Target, a bacterial YCII-related domain-containing protein: MYVAIFFQDLPGTAARRQAVVSEHRKYMEARSSQVLAAGATFTDDGKAVKGGSYVISVASMEEARAFVDNDPFTKAGLRAFVTIQPWIKAVFDGQFNIPTDDSPLYASSVA

Starting nanobody: QVQLVESGGGLVQPGGSLRLSCAASRSISGAASVGWYRQAPGKERESVASHVTGLSPYYADSVKGRFTISRDNAKNTVYLQMNSLKPEDTAVYYCTTFSSEEGELSWGQGTQVTVSS

The site on the target comprised strand residues Gln8 and Ala80 to Val82, helical residues Val68, Asp69, Lys75 and Ala76, and loop residues Leu10, Pro11, Gly77 and Arg79. All structures and binding effects described here came from computation, and none was measured. Residues are numbered sequentially along each chain, without an antibody numbering scheme.

In the starting nanobody's CDR1, Ala32 lay against target Phe81, and Ser33 hydrogen-bonded to the backbone of target Ala80. In CDR2, Val52 covered target Arg79 to Phe81, Leu55 met target Val68 and Val82, Ser56 hydrogen-bonded to target Asp69, and Tyr58 rested on target Lys75 to Gly77. In CDR3, Phe98 and Ser100 both reached target Gln8 and Phe81, while Leu105 met target Leu10 and Pro11. Each variant was made from the best design so far and compared with it.

Changing leucine 55 to arginine was predicted to weaken binding. The leucine had sat against target Val68 and Val82, and with arginine the nanobody could not be placed reliably. A long, charged side chain was probably a poor match for this nonpolar patch.

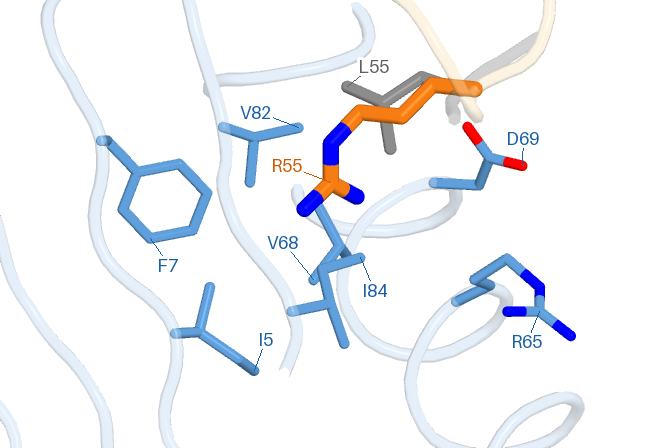
Leucine 55 to arginine, laid onto the earlier design's pose near target Val68, Asp69 and Val82, with the old side chain gray, the new one orange and target residues blue. Only one of the repeated predictions is pictured each time, with dashes for its possible hydrogen bonds; the discussion ignores those that don't recur across predictions.

With threonine 53 changed to phenylalanine, predicted binding was essentially unchanged. Both side chains only grazed target Val82, so the ring apparently found no additional surface to cover. Threonine was kept.

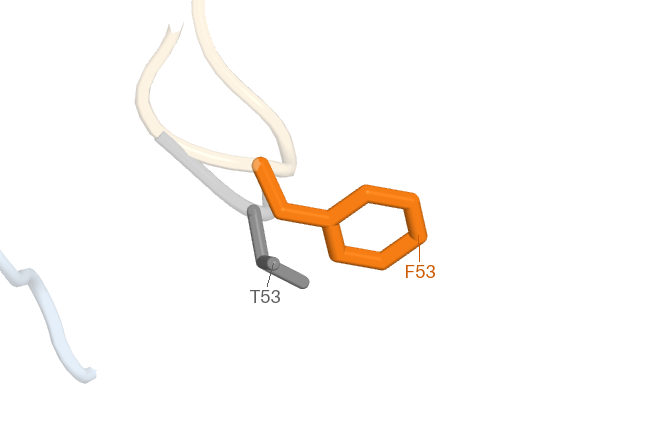
Threonine 53 to phenylalanine, with no target residue close enough to be drawn.

A variant combining tyrosine 58 to lysine, phenylalanine 98 to leucine and leucine 105 to proline scored far below the best design so far. It had no dependable binding orientation. The edits removed the rings facing target Ala76 and Phe81 and replaced the side chain facing target Leu10, but their effects could not be separated.

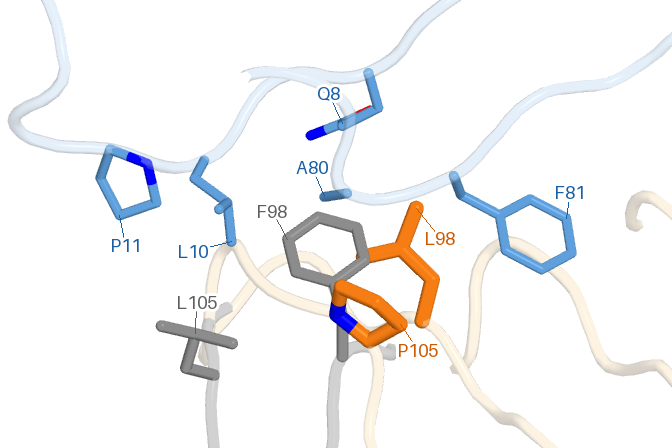
Phenylalanine 98 to leucine and leucine 105 to proline, near target Gln8, Leu10, Pro11 and Phe81.

Predicted binding was much weaker after changing leucine 55 to glutamine, and the position of the nanobody became uncertain. Glutamine is uncharged and close to leucine in size, which suggested that polarity itself was unwelcome beside target Val68 and Val82.

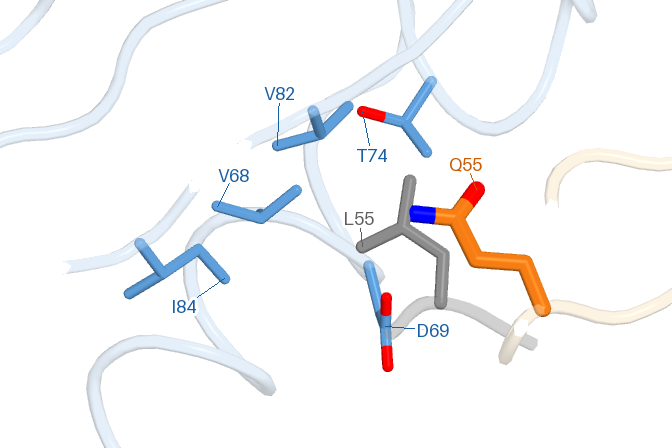
Leucine 55 to glutamine, near target Val68, Asp69 and Val82.

Together, valine 52 to leucine, phenylalanine 98 to tryptophan and serine 100 to aspartate were predicted to strengthen binding, and all were carried forward. Leu52 retained contact only with target Arg79, while Trp98 lay on target Ala80 and Phe81. Asp100 stayed against target Phe81 but lacked the serine's backbone hydrogen bond to target Gln8. Binder Leu55 lost its contact with target Val82.

CDR1 also engaged the target differently in this variant. Binder Ala31 replaced Ala32 against target Phe81, and backbone-to-backbone hydrogen bonds joined Ala31 to target Val82 and Ser33 to target Ala80, the latter replacing the serine's earlier bond. This pairing with the target strand may have supplied the gain, although no single edit could be credited.

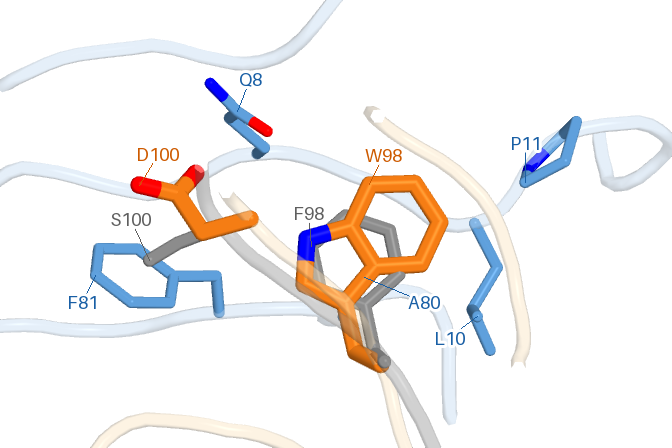
Phenylalanine 98 to tryptophan and serine 100 to aspartate, near target Gln8, Ala80 and Phe81.

The edit of serine 56 to threonine was computed to be highly unfavorable. Serine had hydrogen-bonded to target Asp69 through both backbone and side chain, whereas the threonine variant gave no reliable complex. Because threonine keeps the hydroxyl, its extra methyl group may have disturbed the local geometry that these bonds required.

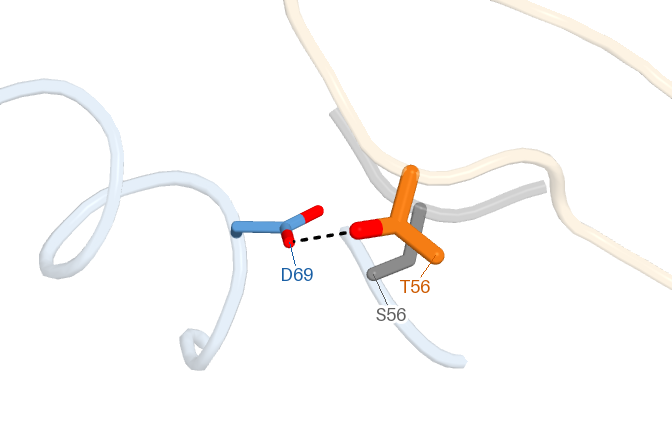
Serine 56 to threonine, beside target Asp69.

Changing alanine 31 to histidine was predicted to weaken binding greatly. The alanine had fitted against target Phe81 while its backbone paired with target Val82. No convincing arrangement emerged with histidine, possibly because a ring could not be accommodated where the two backbones approached so closely.

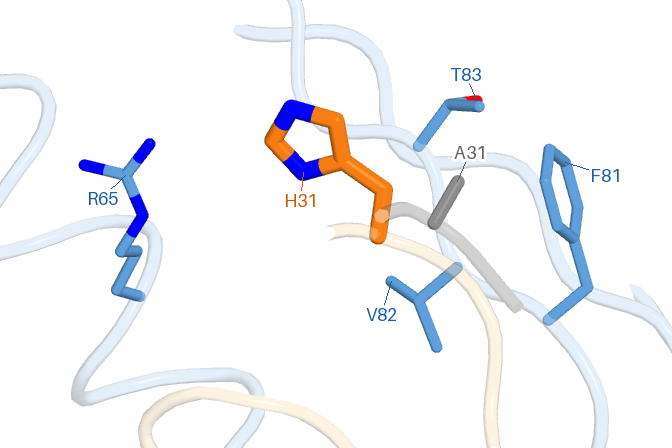
Alanine 31 to histidine, near target Phe81, Val82 and Thr83.

The variant with leucine 105 changed to phenylalanine scored far below the best design so far. Leucine had touched target Leu10, and the new variant could not be positioned with confidence. Both side chains are hydrophobic, so the size or flat shape of the ring was the likelier problem.

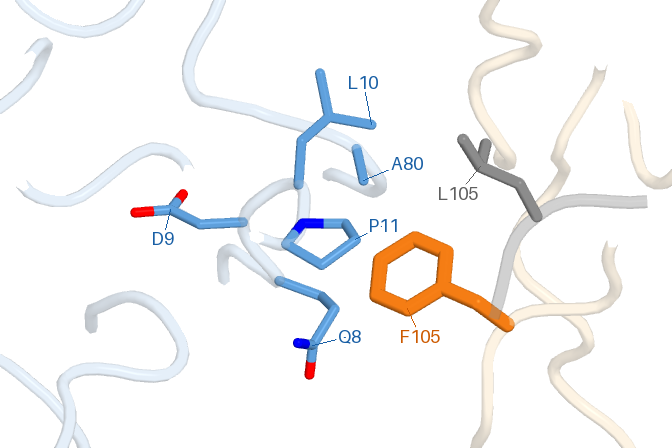
Leucine 105 to phenylalanine, near target Leu10 and Pro11.

Changing aspartate 100 to serine, the starting residue, was computed to be favorable, and this variant became the best design so far. The position stayed against target Phe81, and binder Leu52 gained a contact with target Val82. A neutral hydroxyl is plausibly easier than a carboxylate to shield from water beside an aromatic ring. The result also suggested that the earlier triple edit had gained despite its aspartate.

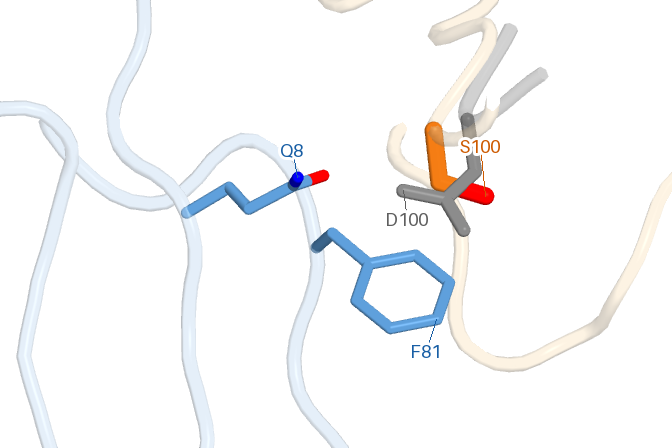
Aspartate 100 to serine, near target Gln8 and Phe81.

Predicted binding was far weaker when tyrosine 58 to phenylalanine, serine 100 to glycine and leucine 105 to isoleucine were combined. The original residues had met target Ala76 and Gly77, Phe81, and Leu10, respectively, and the variant had no well-defined placement. A lost hydroxyl, a more flexible CDR3 or altered side-chain branching could each have contributed.

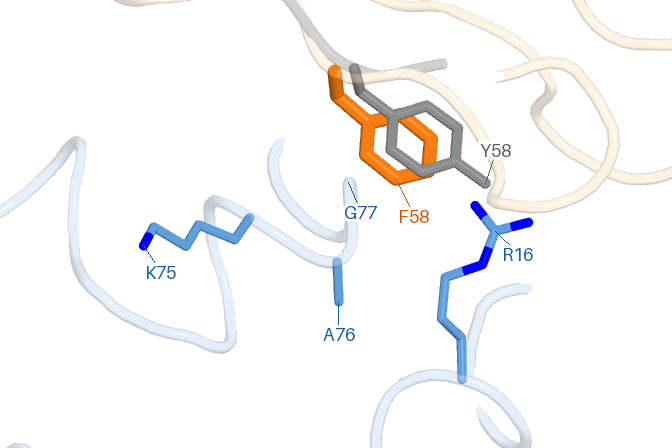
Tyrosine 58 to phenylalanine, near target Arg16, Lys75, Ala76 and Gly77.

The edit of leucine 55 to lysine was predicted to weaken binding substantially. Leucine had contacted target Val68 and Asp69; lysine formed a salt bridge with Asp69 but left Val68, and the nanobody shifted. Binder Ala31 and Ser33 lost their backbone pairing with the target strand, CDR1 returned to its starting contacts, and binder Tyr37 hydrogen-bonded to the backbone of target Pro11. The salt bridge apparently did not compensate for the lost nonpolar contact and strand pairing.

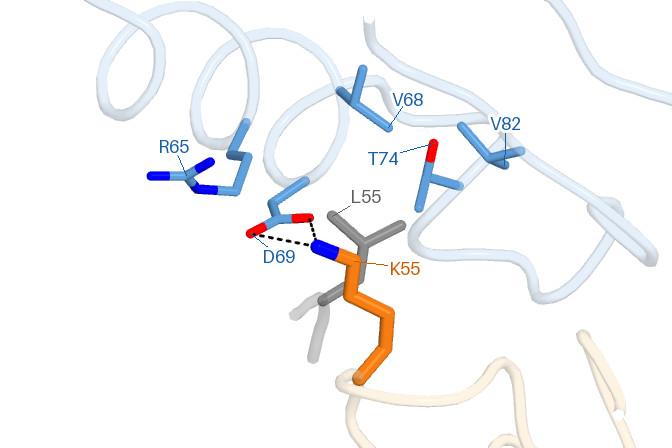
Leucine 55 to lysine, near target Val68, Asp69 and Val82.

Alanine 31 to methionine, leucine 52 to valine and tryptophan 98 to phenylalanine were jointly computed to be unfavorable. In the best design so far, Trp98 hydrogen-bonded to target Gln8 and spanned target Leu10, Pro11, Ala80 and Phe81; the smaller Phe98, which has no ring NH, kept only Ala80 and Phe81. Met31 made no lasting contact, and CDR1 again traded its backbone pairing for its starting contacts. Val52 added target Ala80 and Leu55 regained target Val82, but these gains seemed insufficient. The loss could not be assigned to one edit.

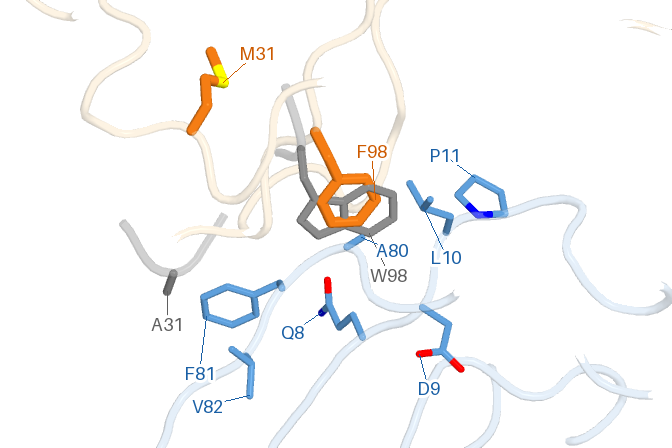
Tryptophan 98 to phenylalanine and alanine 31 to methionine, near target Gln8, Leu10, Phe81 and Val82.

Predicted binding was stronger with leucine 52 changed to isoleucine, and the edit was carried forward. Both residues touched target Arg79, Phe81 and Val82, so the contacts did not explain the difference. Isoleucine may simply have fitted the same stretch of surface more closely.

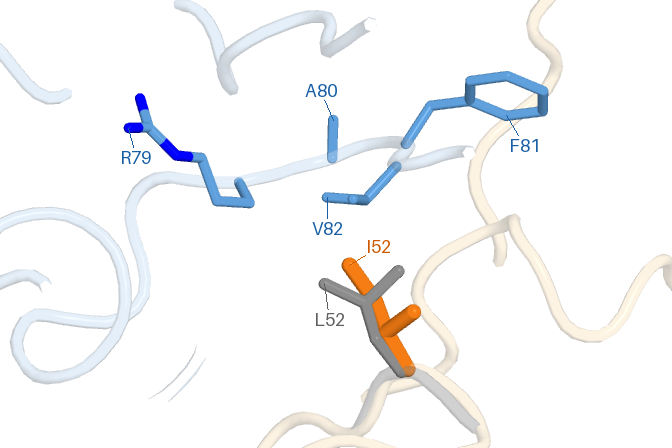
Leucine 52 to isoleucine, near target Arg79 to Val82.

On its own, tyrosine 58 to lysine was computed to be strongly unfavorable and left the complex poorly defined. The tyrosine ring had lain over target Ala76 and Gly77, whose minimal side chains probably suited a flat partner. Lysine offered no such face and may also have been repelled by nearby target Arg16 and Lys75.

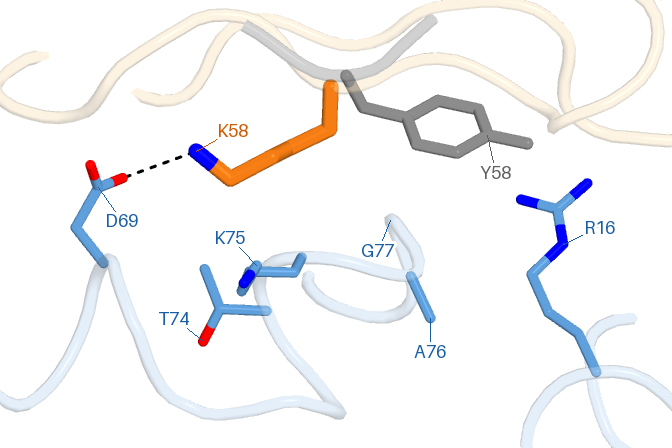
Tyrosine 58 to lysine, near target Arg16, Lys75, Ala76 and Gly77.

The variant with glycine 54 changed to leucine scored about level with the best design so far. Either residue made only marginal contact with target Arg65, so the added side chain appeared to contribute little. Glycine was retained.

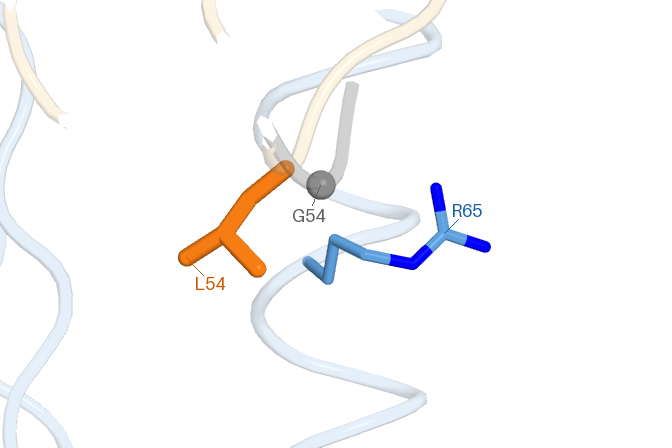
Glycine 54 to leucine, beside target Arg65.

Combining glycine 54 to isoleucine, leucine 55 to alanine and serine 100 to phenylalanine was predicted to weaken binding. Ile54 reached target Arg65, Val68, Val82 and Ile84, while Ala55 lost Val68 and only brushed target Asp69 and Thr74. Phe100 stayed on target Phe81, and Leu105 gained target Pro11. However, binder Trp98 lost its hydrogen bond and packing with target Gln8, and Ala31 no longer rested on target Phe81. Ile54 may have partly stood in for the missing leucine, but the individual effects were unresolved.

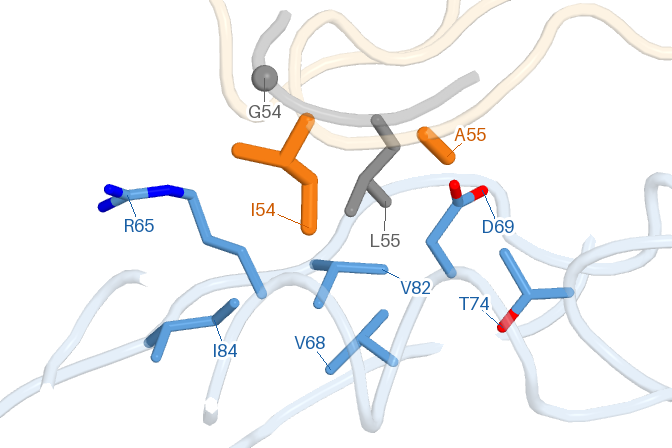
Glycine 54 to isoleucine and leucine 55 to alanine, near target Arg65, Val68, Val82 and Ile84.

A variant carrying alanine 31 to serine, serine 33 to isoleucine and serine 100 to glutamine scored far below the best design so far. No trustworthy placement was obtained. All the edits enlarged small residues facing target Ala80 to Val82, so crowding along that strand was a possible cause.

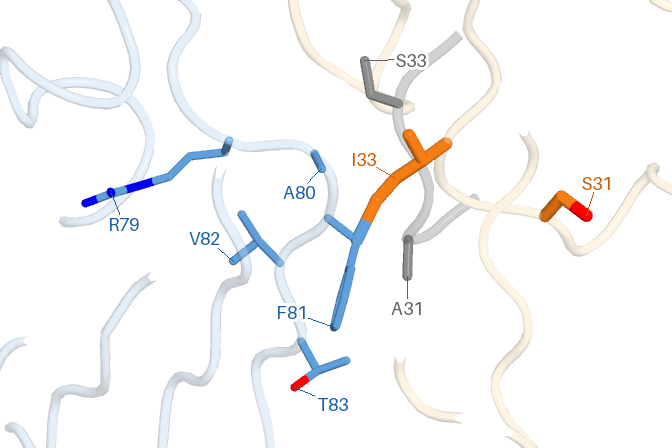
Serine 33 to isoleucine and alanine 31 to serine, near target Arg79 to Thr83.

Predicted binding was much weaker with alanine 31 to valine, leucine 55 to histidine and leucine 105 to tryptophan. The earlier contacts with target Phe81, Val68 and Leu10 could not be followed, because the nanobody's orientation was uncertain. The result agreed with the single edits that had added bulk at 31 or 105 or polarity at 55, without showing which mattered most here.

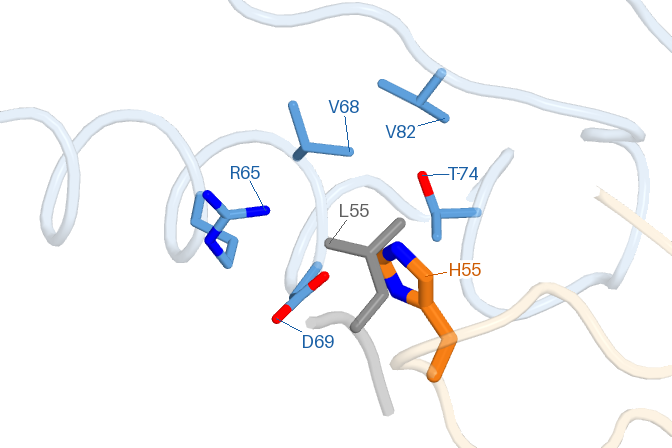
Leucine 55 to histidine, near target Val68, Asp69 and Val82.

The best design overall was the variant that introduced Ile52. It differed from the start only by valine 52 to isoleucine and phenylalanine 98 to tryptophan. Its predicted binding was far stronger than that of the starting nanobody, and its modelled interface was of moderate confidence.

Final sequence: QVQLVESGGGLVQPGGSLRLSCAASRSISGAASVGWYRQAPGKERESVASHITGLSPYYADSVKGRFTISRDNAKNTVYLQMNSLKPEDTAVYYCTTWSSEEGELSWGQGTQVTVSS

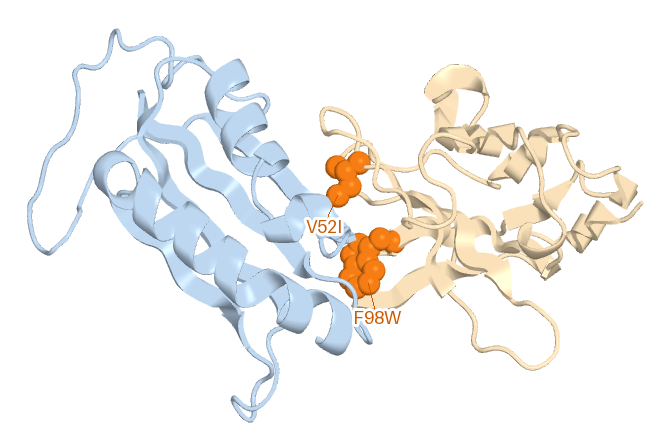
The final complex, with the target pale blue, the binder pale orange and the side chains that differ from the start as orange spheres.

The predictions favored a binder that paired its backbone with the target strand at Ala80 and Val82, using small residues, Ala31 and Ser33. Around target Phe81 they favored isoleucine over leucine at binder position 52 and neutral serine over aspartate at 100. Tryptophan at 98 extended the interface to target Gln8, Leu10 and Pro11, although its benefit was never tested alone. The remaining anchors were nonpolar Leu55 against target Val68, the small hydroxyl residue Ser56 at target Asp69, aromatic Tyr58 over target Ala76 and Gly77, and aliphatic Leu105 against target Leu10.

The predictions disfavored polar or charged residues at binder position 55, even one that formed a salt bridge, as well as histidine at 31, threonine at 56, lysine at 58 and phenylalanine at 105. Added hydrophobic bulk at 53 or 54 alone brought no computed gain.